The target was a DUF86 domain-containing protein from Desulfovibrionaceae, or possibly one domain of it: MNKTDLGIFKLLDDMRISSERILATLEGQTRESFLDSEASWAAQDIIARRLSIIGEAAASLSRKYPDFCEKHPEIPFRVIIGMRNILVHDYGAIDWMLVWNTIQQDIPPLFAHVCSLMQLLDAD

The starting design was an 87-residue minibinder: QEPDDEKIKNAVLFLLLALLSKARKENPDLYPAINEAYNAIDDDELDEIYKGKNKKEAAIAFKKALLKKMDSKEKDVAEKILRDLDQ

The site was largely helical. It combined a nonpolar patch (target V79, G82, M83, I86 and L98) with loop prolines P73 and P76 and the polar residues R78, D90, Q105 and D106. Binder helix 1 covered the patch with L13, F14, L17 and L20, while helix 2 and the residues just after it met target P76 and R78. All structures were computed, and every binding outcome was judged from those predicted interfaces rather than measured.

Computed against the starting design, Y38T came out negative for binding. Y38, in binder helix 2, had rested against target R78 and V79 and made a backbone hydrogen bond to R78. Threonine was probably too short to replace the ring, although the mutant could not be placed reliably on the target.

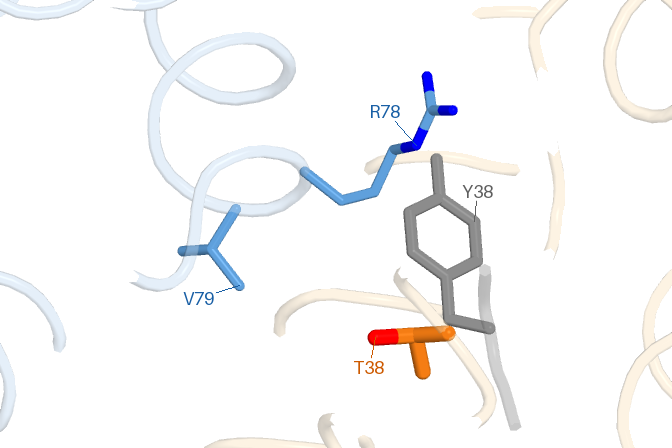
Y38T beside target R78 and V79, with the old side chain in gray, the new one in orange and target residues in blue. Each close-up shows one of several predicted models, with close polar atoms joined by dashes; the text counts only contacts that most of the models share.

In the model, Y38K appeared to leave the binder worse at binding the target. Lysine offered length without a flat aromatic face and would have brought positive charge near target R78. Either feature might have mattered, but the binding geometry was uncertain.

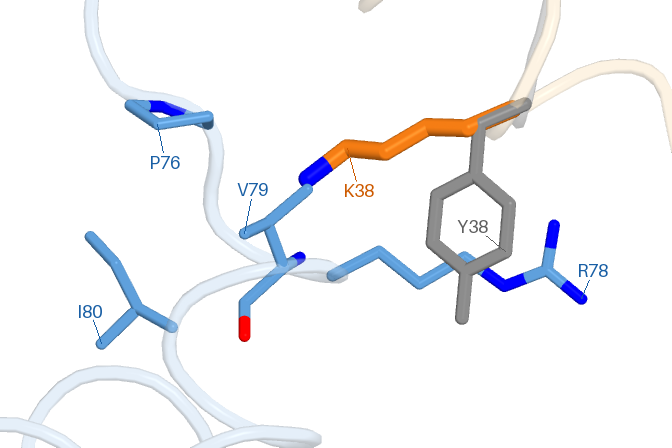
Y38K laid onto the earlier design's pose, with target P76, R78, V79 and I80.

The L13I change was predicted to help binding greatly, and this mutant became the running best. Both side chains reached from helix 1 to target G82 and I86, so the contacts alone did not explain the gain. Isoleucine, which branches nearer the backbone, may have fitted more closely against the shallow surface at the glycine.

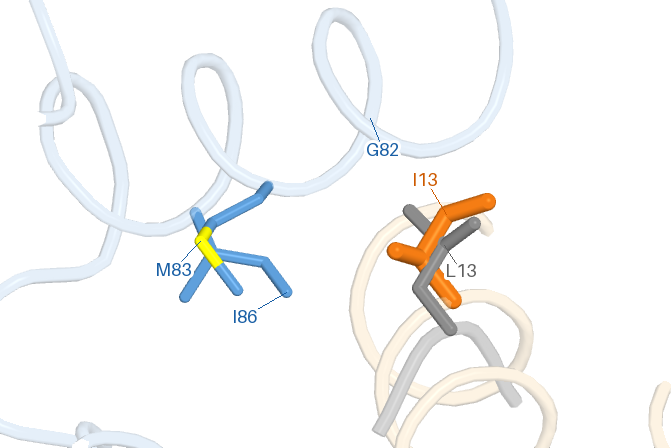
L13I with target G82, M83 and I86.

Once L16Y, I41V and D43S were in the sequence, predicted affinity was far lower. Binder L16 had only grazed target V79, whereas loop residue I41 and helix 3 residue D43 had held target R78 through a backbone hydrogen bond and a salt bridge, respectively. Serine removed the charge needed for that bridge, but with no dependable complex, its effect could not be separated from the others.

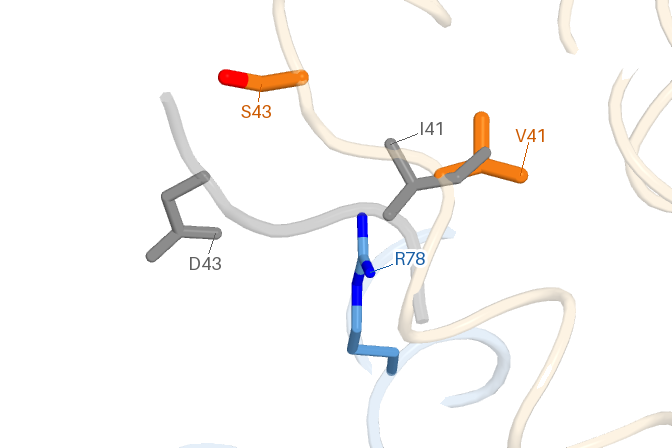
I41V and D43S near target R78.

Set against the running best, the mutant carrying N10W, R24Q and L46R was far inferior in modelled binding. Binder N10 had contacted target I86, and R24 had met Q105 and paired with D106. The mutant's position was unresolved, but tryptophan might have crowded I86, glutamine could not retain the salt bridge, and arginine at position 46 might have repelled target R78, which L46 had skimmed.

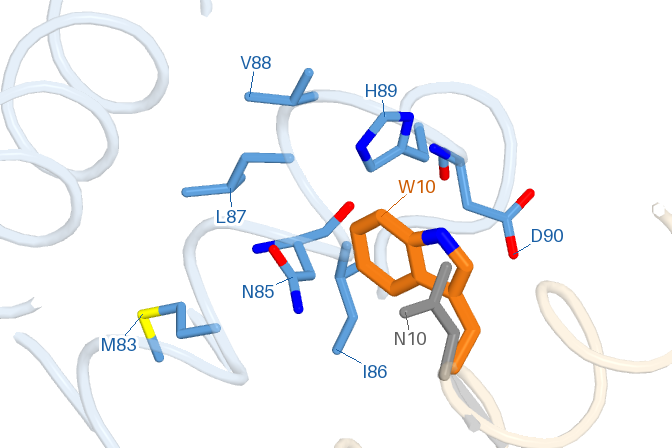
N10W superimposed on the earlier design's pose, with target residues including I86, H89 and D90.

Given I13H, R24L and D43W, the mutant was expected to fall far short of the running best in binding. A polar ring replaced the isoleucine facing target G82 and I86, and the binder lost its charged partners for target D106 and R78. Each was a plausible cost, and no trustworthy arrangement emerged to distinguish them.

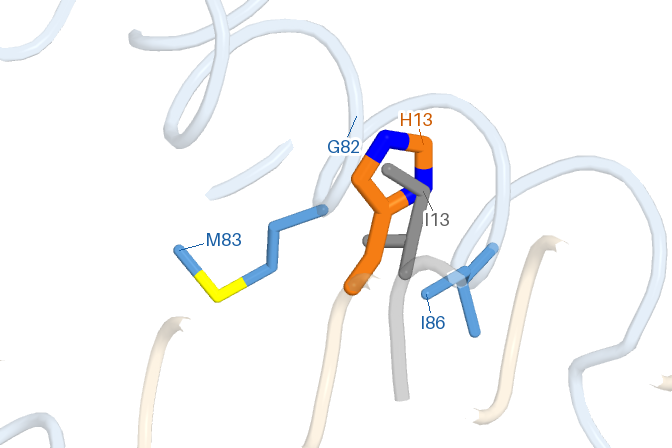
I13H with target G82, M83 and I86.

Computed against the running best, N10A, I13H and N39Y together were strongly negative for binding. Binder N10 and I13 had shared target I86, while N39 in helix 2 had scarcely reached R78. Shortening one partner of I86 and making the other polar may have weakened its packing, but the new contacts were uncertain, and histidine was again not tested alone.

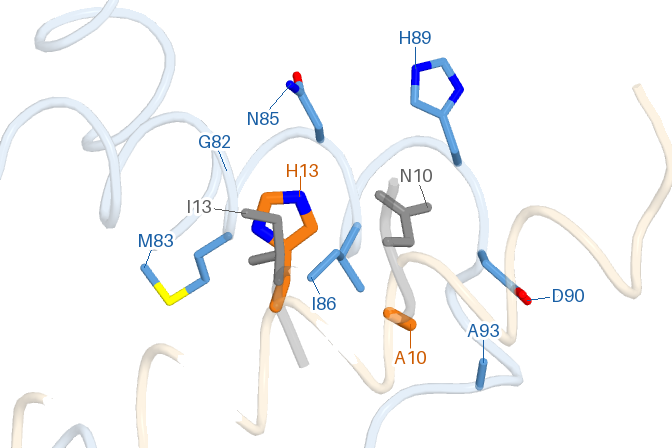
I13H and N10A with target residues including G82, I86 and D90.

In the model, N35R alone appeared to make the binder much worse at binding. N35, in helix 2, had lain against target P76, and the mutant had no well-defined placement. A compact, neutral amide probably suited this close approach to the target loop better than a long, charged side chain.

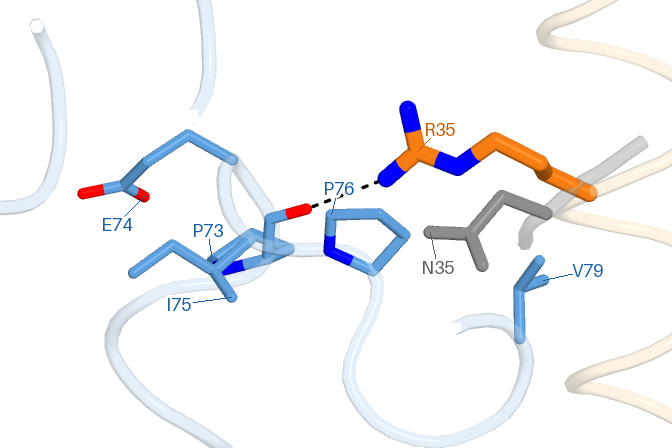
N35R with target P73, E74, I75, P76 and V79.

The combination of L17F, R24N and K25F was predicted to hurt binding severely. In helix 1, L17 had nestled against target M83 and L98, R24 had paired with D106, and K25 had brushed Q105. Phenylalanine may have been too bulky at position 17, and asparagine lacked arginine's reach and charge, though the complex was too uncertain to confirm either explanation.

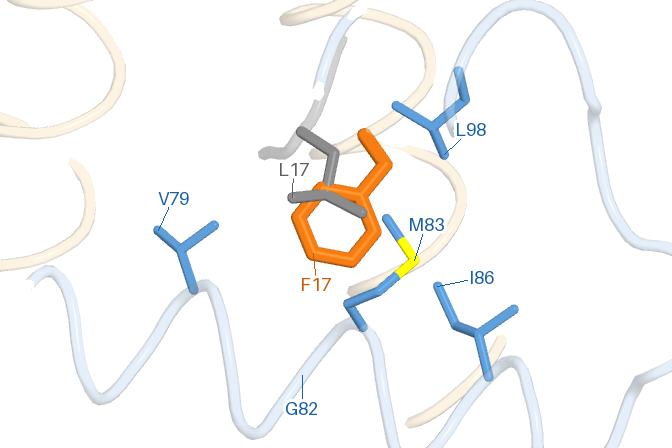
L17F with target V79, G82, M83, I86 and L98.

With E6R, A40K and K55L in the sequence, predicted affinity was far higher, and all three joined L13I in the running best. E6, in helix 1, had made only glancing contact with target H89, whereas R6 lay against D90 and formed a salt bridge with it. Positions 40 and 55, in helices 2 and 4, had no stable target contact before or after.

Elsewhere, binder L16 and L17 gained contact with target V79, L17 left M83, and R24 exchanged packing against target Q105 for a hydrogen bond to its backbone. Reversing the charge near D90 was the most direct explanation, but no mutant isolated E6R.

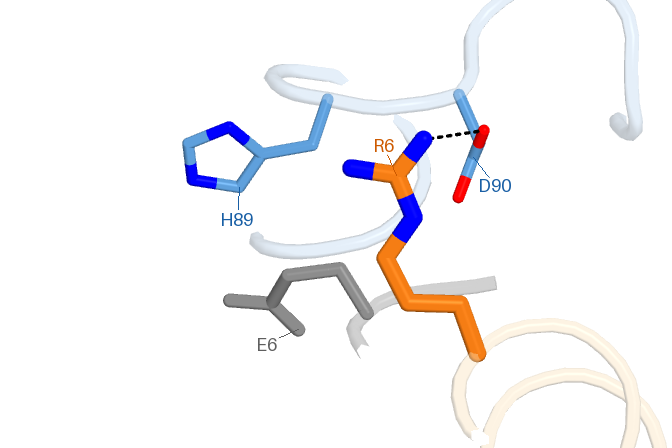
E6R with target H89 and D90.

Compared with the new running best, the Y38L, I41L and L46V mutant was far inferior in predicted binding. All three positions had bordered target R78, with Y38 and I41 making backbone hydrogen bonds to it and L46 lying at the margin. The mutant could not be positioned with confidence, and its result suggested that hydrophobicity alone did not satisfy this region.

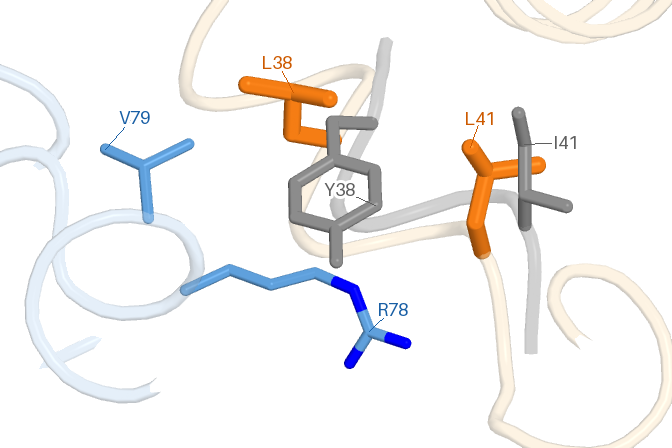
Y38L and I41L with target R78 and V79.

Given A18G, E36D and Y38V, binding was expected to fall far below that of the running best. Binder A18 had no lasting target contact, E36 had touched P73, and Y38 had covered R78 and V79. Glycine may have loosened helix 1 while the shorter side chains weakened the contacts of helix 2, but no reliable structure showed this.

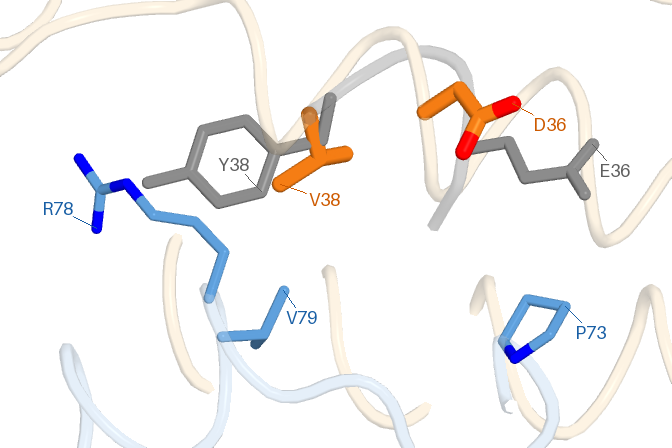
Y38V and E36D with target P73, R78 and V79.

The computed effect of R6Y, L16G and L46F was strongly negative for binding. Tyrosine could not reproduce the salt bridge to target D90, glycine removed the side chain that had met V79, and phenylalanine added bulk near R78. The binding mode was left undetermined, as was each mutation's share of the loss.

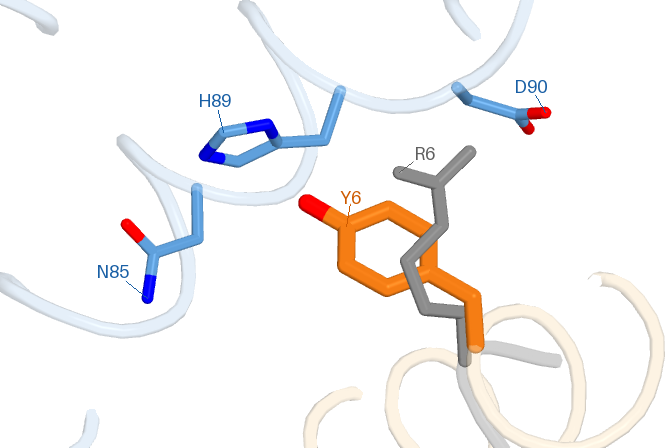
R6Y with target N85, H89 and D90.

In the model, R24E, Y31H and N39D appeared to leave the binder far worse at binding. Binder R24 had engaged the backbone of target Q105, touched P109 and paired with D106, which glutamate would be expected to repel. Histidine also offered target P76 a smaller ring than Y31 had. Any attraction between the new D39 and target R78 apparently did not compensate, although the mutant's contacts were unresolved.

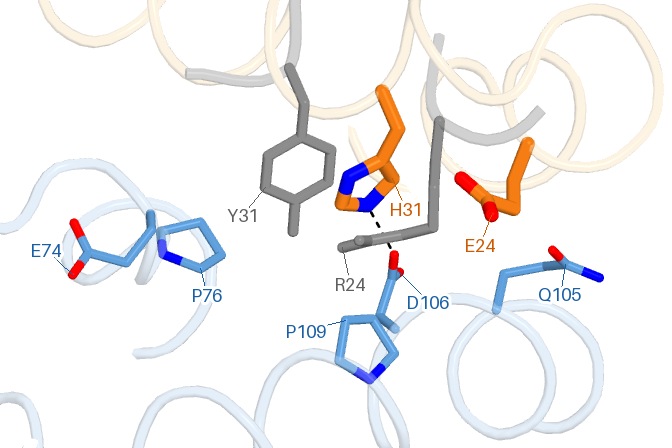
R24E and Y31H with target E74, P76, Q105, D106 and P109.

The D42S change was predicted to be roughly neutral for binding and was not carried forward. Aspartate and serine at this loop position both made only marginal contact with target R78. Unlike its neighbour D43, D42 had formed no salt bridge there, which probably explained why its charge was dispensable.

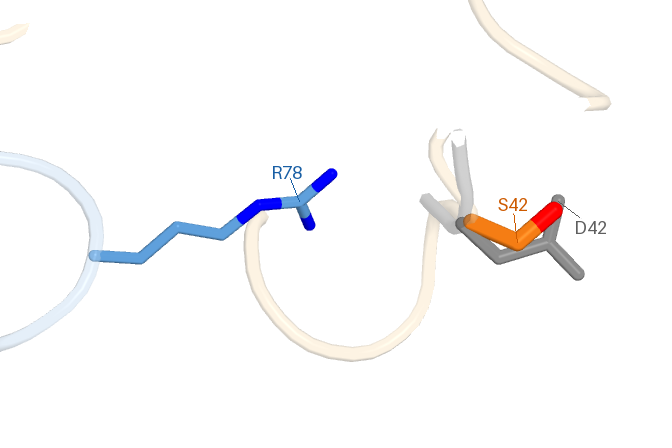
D42S near target R78.

Once I13Y, P32L and Y38D were introduced, computed affinity was far lower. Binder Y13 kept target G82 and I86, reached V79, and hydrogen-bonded to the backbone of V79 and M83. Position 32 shifted from target P73 to E74, and D38 gained a salt bridge with R78 but lost the tyrosine's contact with V79.

Binder N35 and L46 also gained packing against target P73 and R78, respectively, but N10 lost I86, and L16 and L20 both lost V79. The larger residue at position 13 may have lifted helix 1 from the nonpolar patch, at a cost that new polar bonds could not repay.

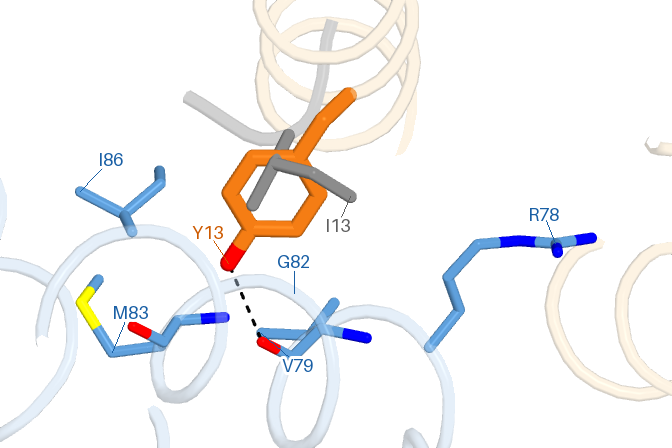
I13Y with target R78, V79, G82, M83 and I86.

Set against the running best, the I13V, L17I and E36R mutant was practically indistinguishable in modelled binding and was not retained. Binder V13 preserved contact with target G82 and I86, I17 kept V79 while exchanging L98 for T102, and R36 still touched P73. Valine shares isoleucine's branching near the backbone, consistent with a preference for that shape, although opposing effects could have cancelled.

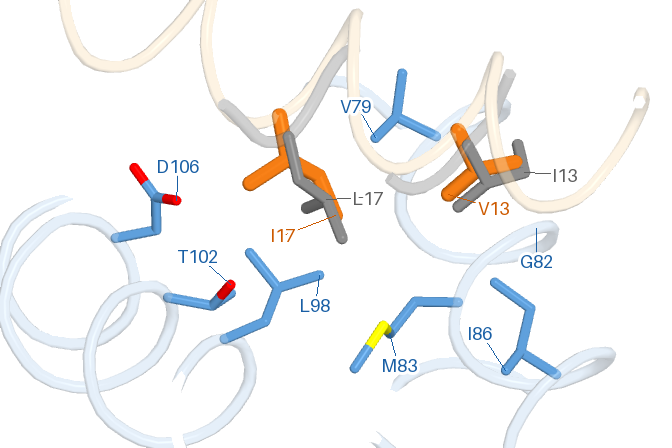
I13V and L17I with target residues including V79, G82, I86, L98 and T102.

Given A18I, the mutant was expected to bind far less well than the running best. A18, in helix 1, had made no persistent target contact. Isoleucine only just reached target L98, while binder P32 lost its contact with P73. These small differences did not explain so large a loss, and the added bulk may instead have disturbed packing between the binder's helices.

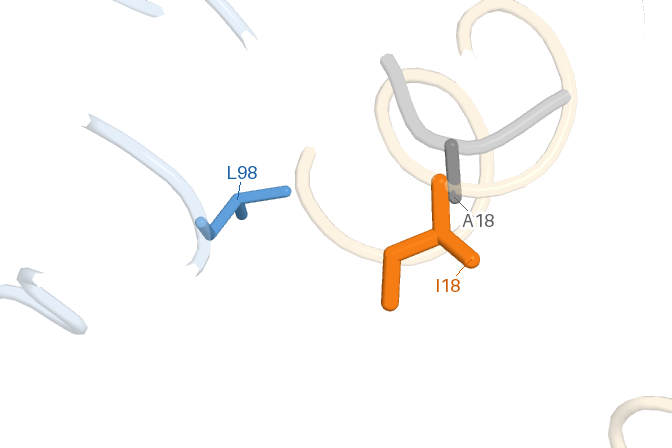
A18I near target L98.

The best design overall carried E6R, L13I, A40K and K55L and was predicted to bind far better than the start, with a confidently modelled interface: QEPDDRKIKNAVIFLLLALLSKARKENPDLYPAINEAYNKIDDDELDEIYKGKNLKEAAIAFKKALLKKMDSKEKDVAEKILRDLDQ

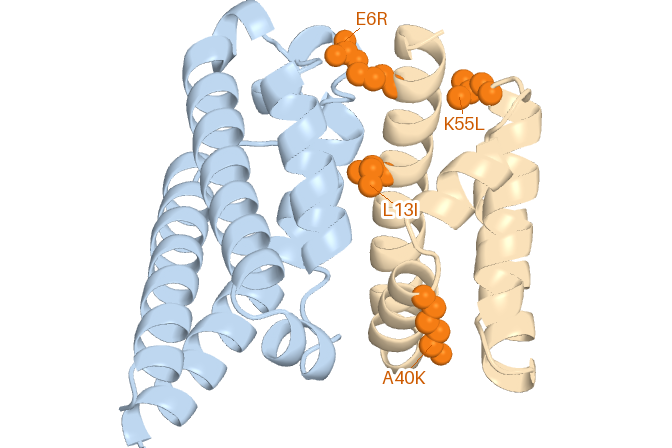
The final complex, with the target in pale blue, the binder in pale orange and the side chains of E6R, L13I, A40K and K55L as orange spheres.

Taken together, the predictions favored a nonpolar face on helix 1, flanked by positive charges. Position 13 was best served by a compact, branched side chain over target G82 and I86, while binder F14, L16, L17 and L20 covered V79, I86 and L98. Arginines at positions 6 and 24 paired with target D90 and D106, although neither position was changed alone. On helix 2, the favored arrangement placed Y31 against target P76, a small amide at position 35 to hydrogen-bond with the backbone of P73 and I75, and tyrosine at position 38 across R78 and V79. The backbone hydrogen bond from binder I41 and the acidic side chain of D43 completed the hold on R78.

The predictions tolerated serine at position 42 and, as a group, I13V, L17I and E36R. They argued most directly against threonine or lysine at position 38, arginine at 35 and added bulk at 18. Evidence from combined mutations also weighed against rings at position 13, glycine within helix 1 and removal of the binder's salt-bridging charges.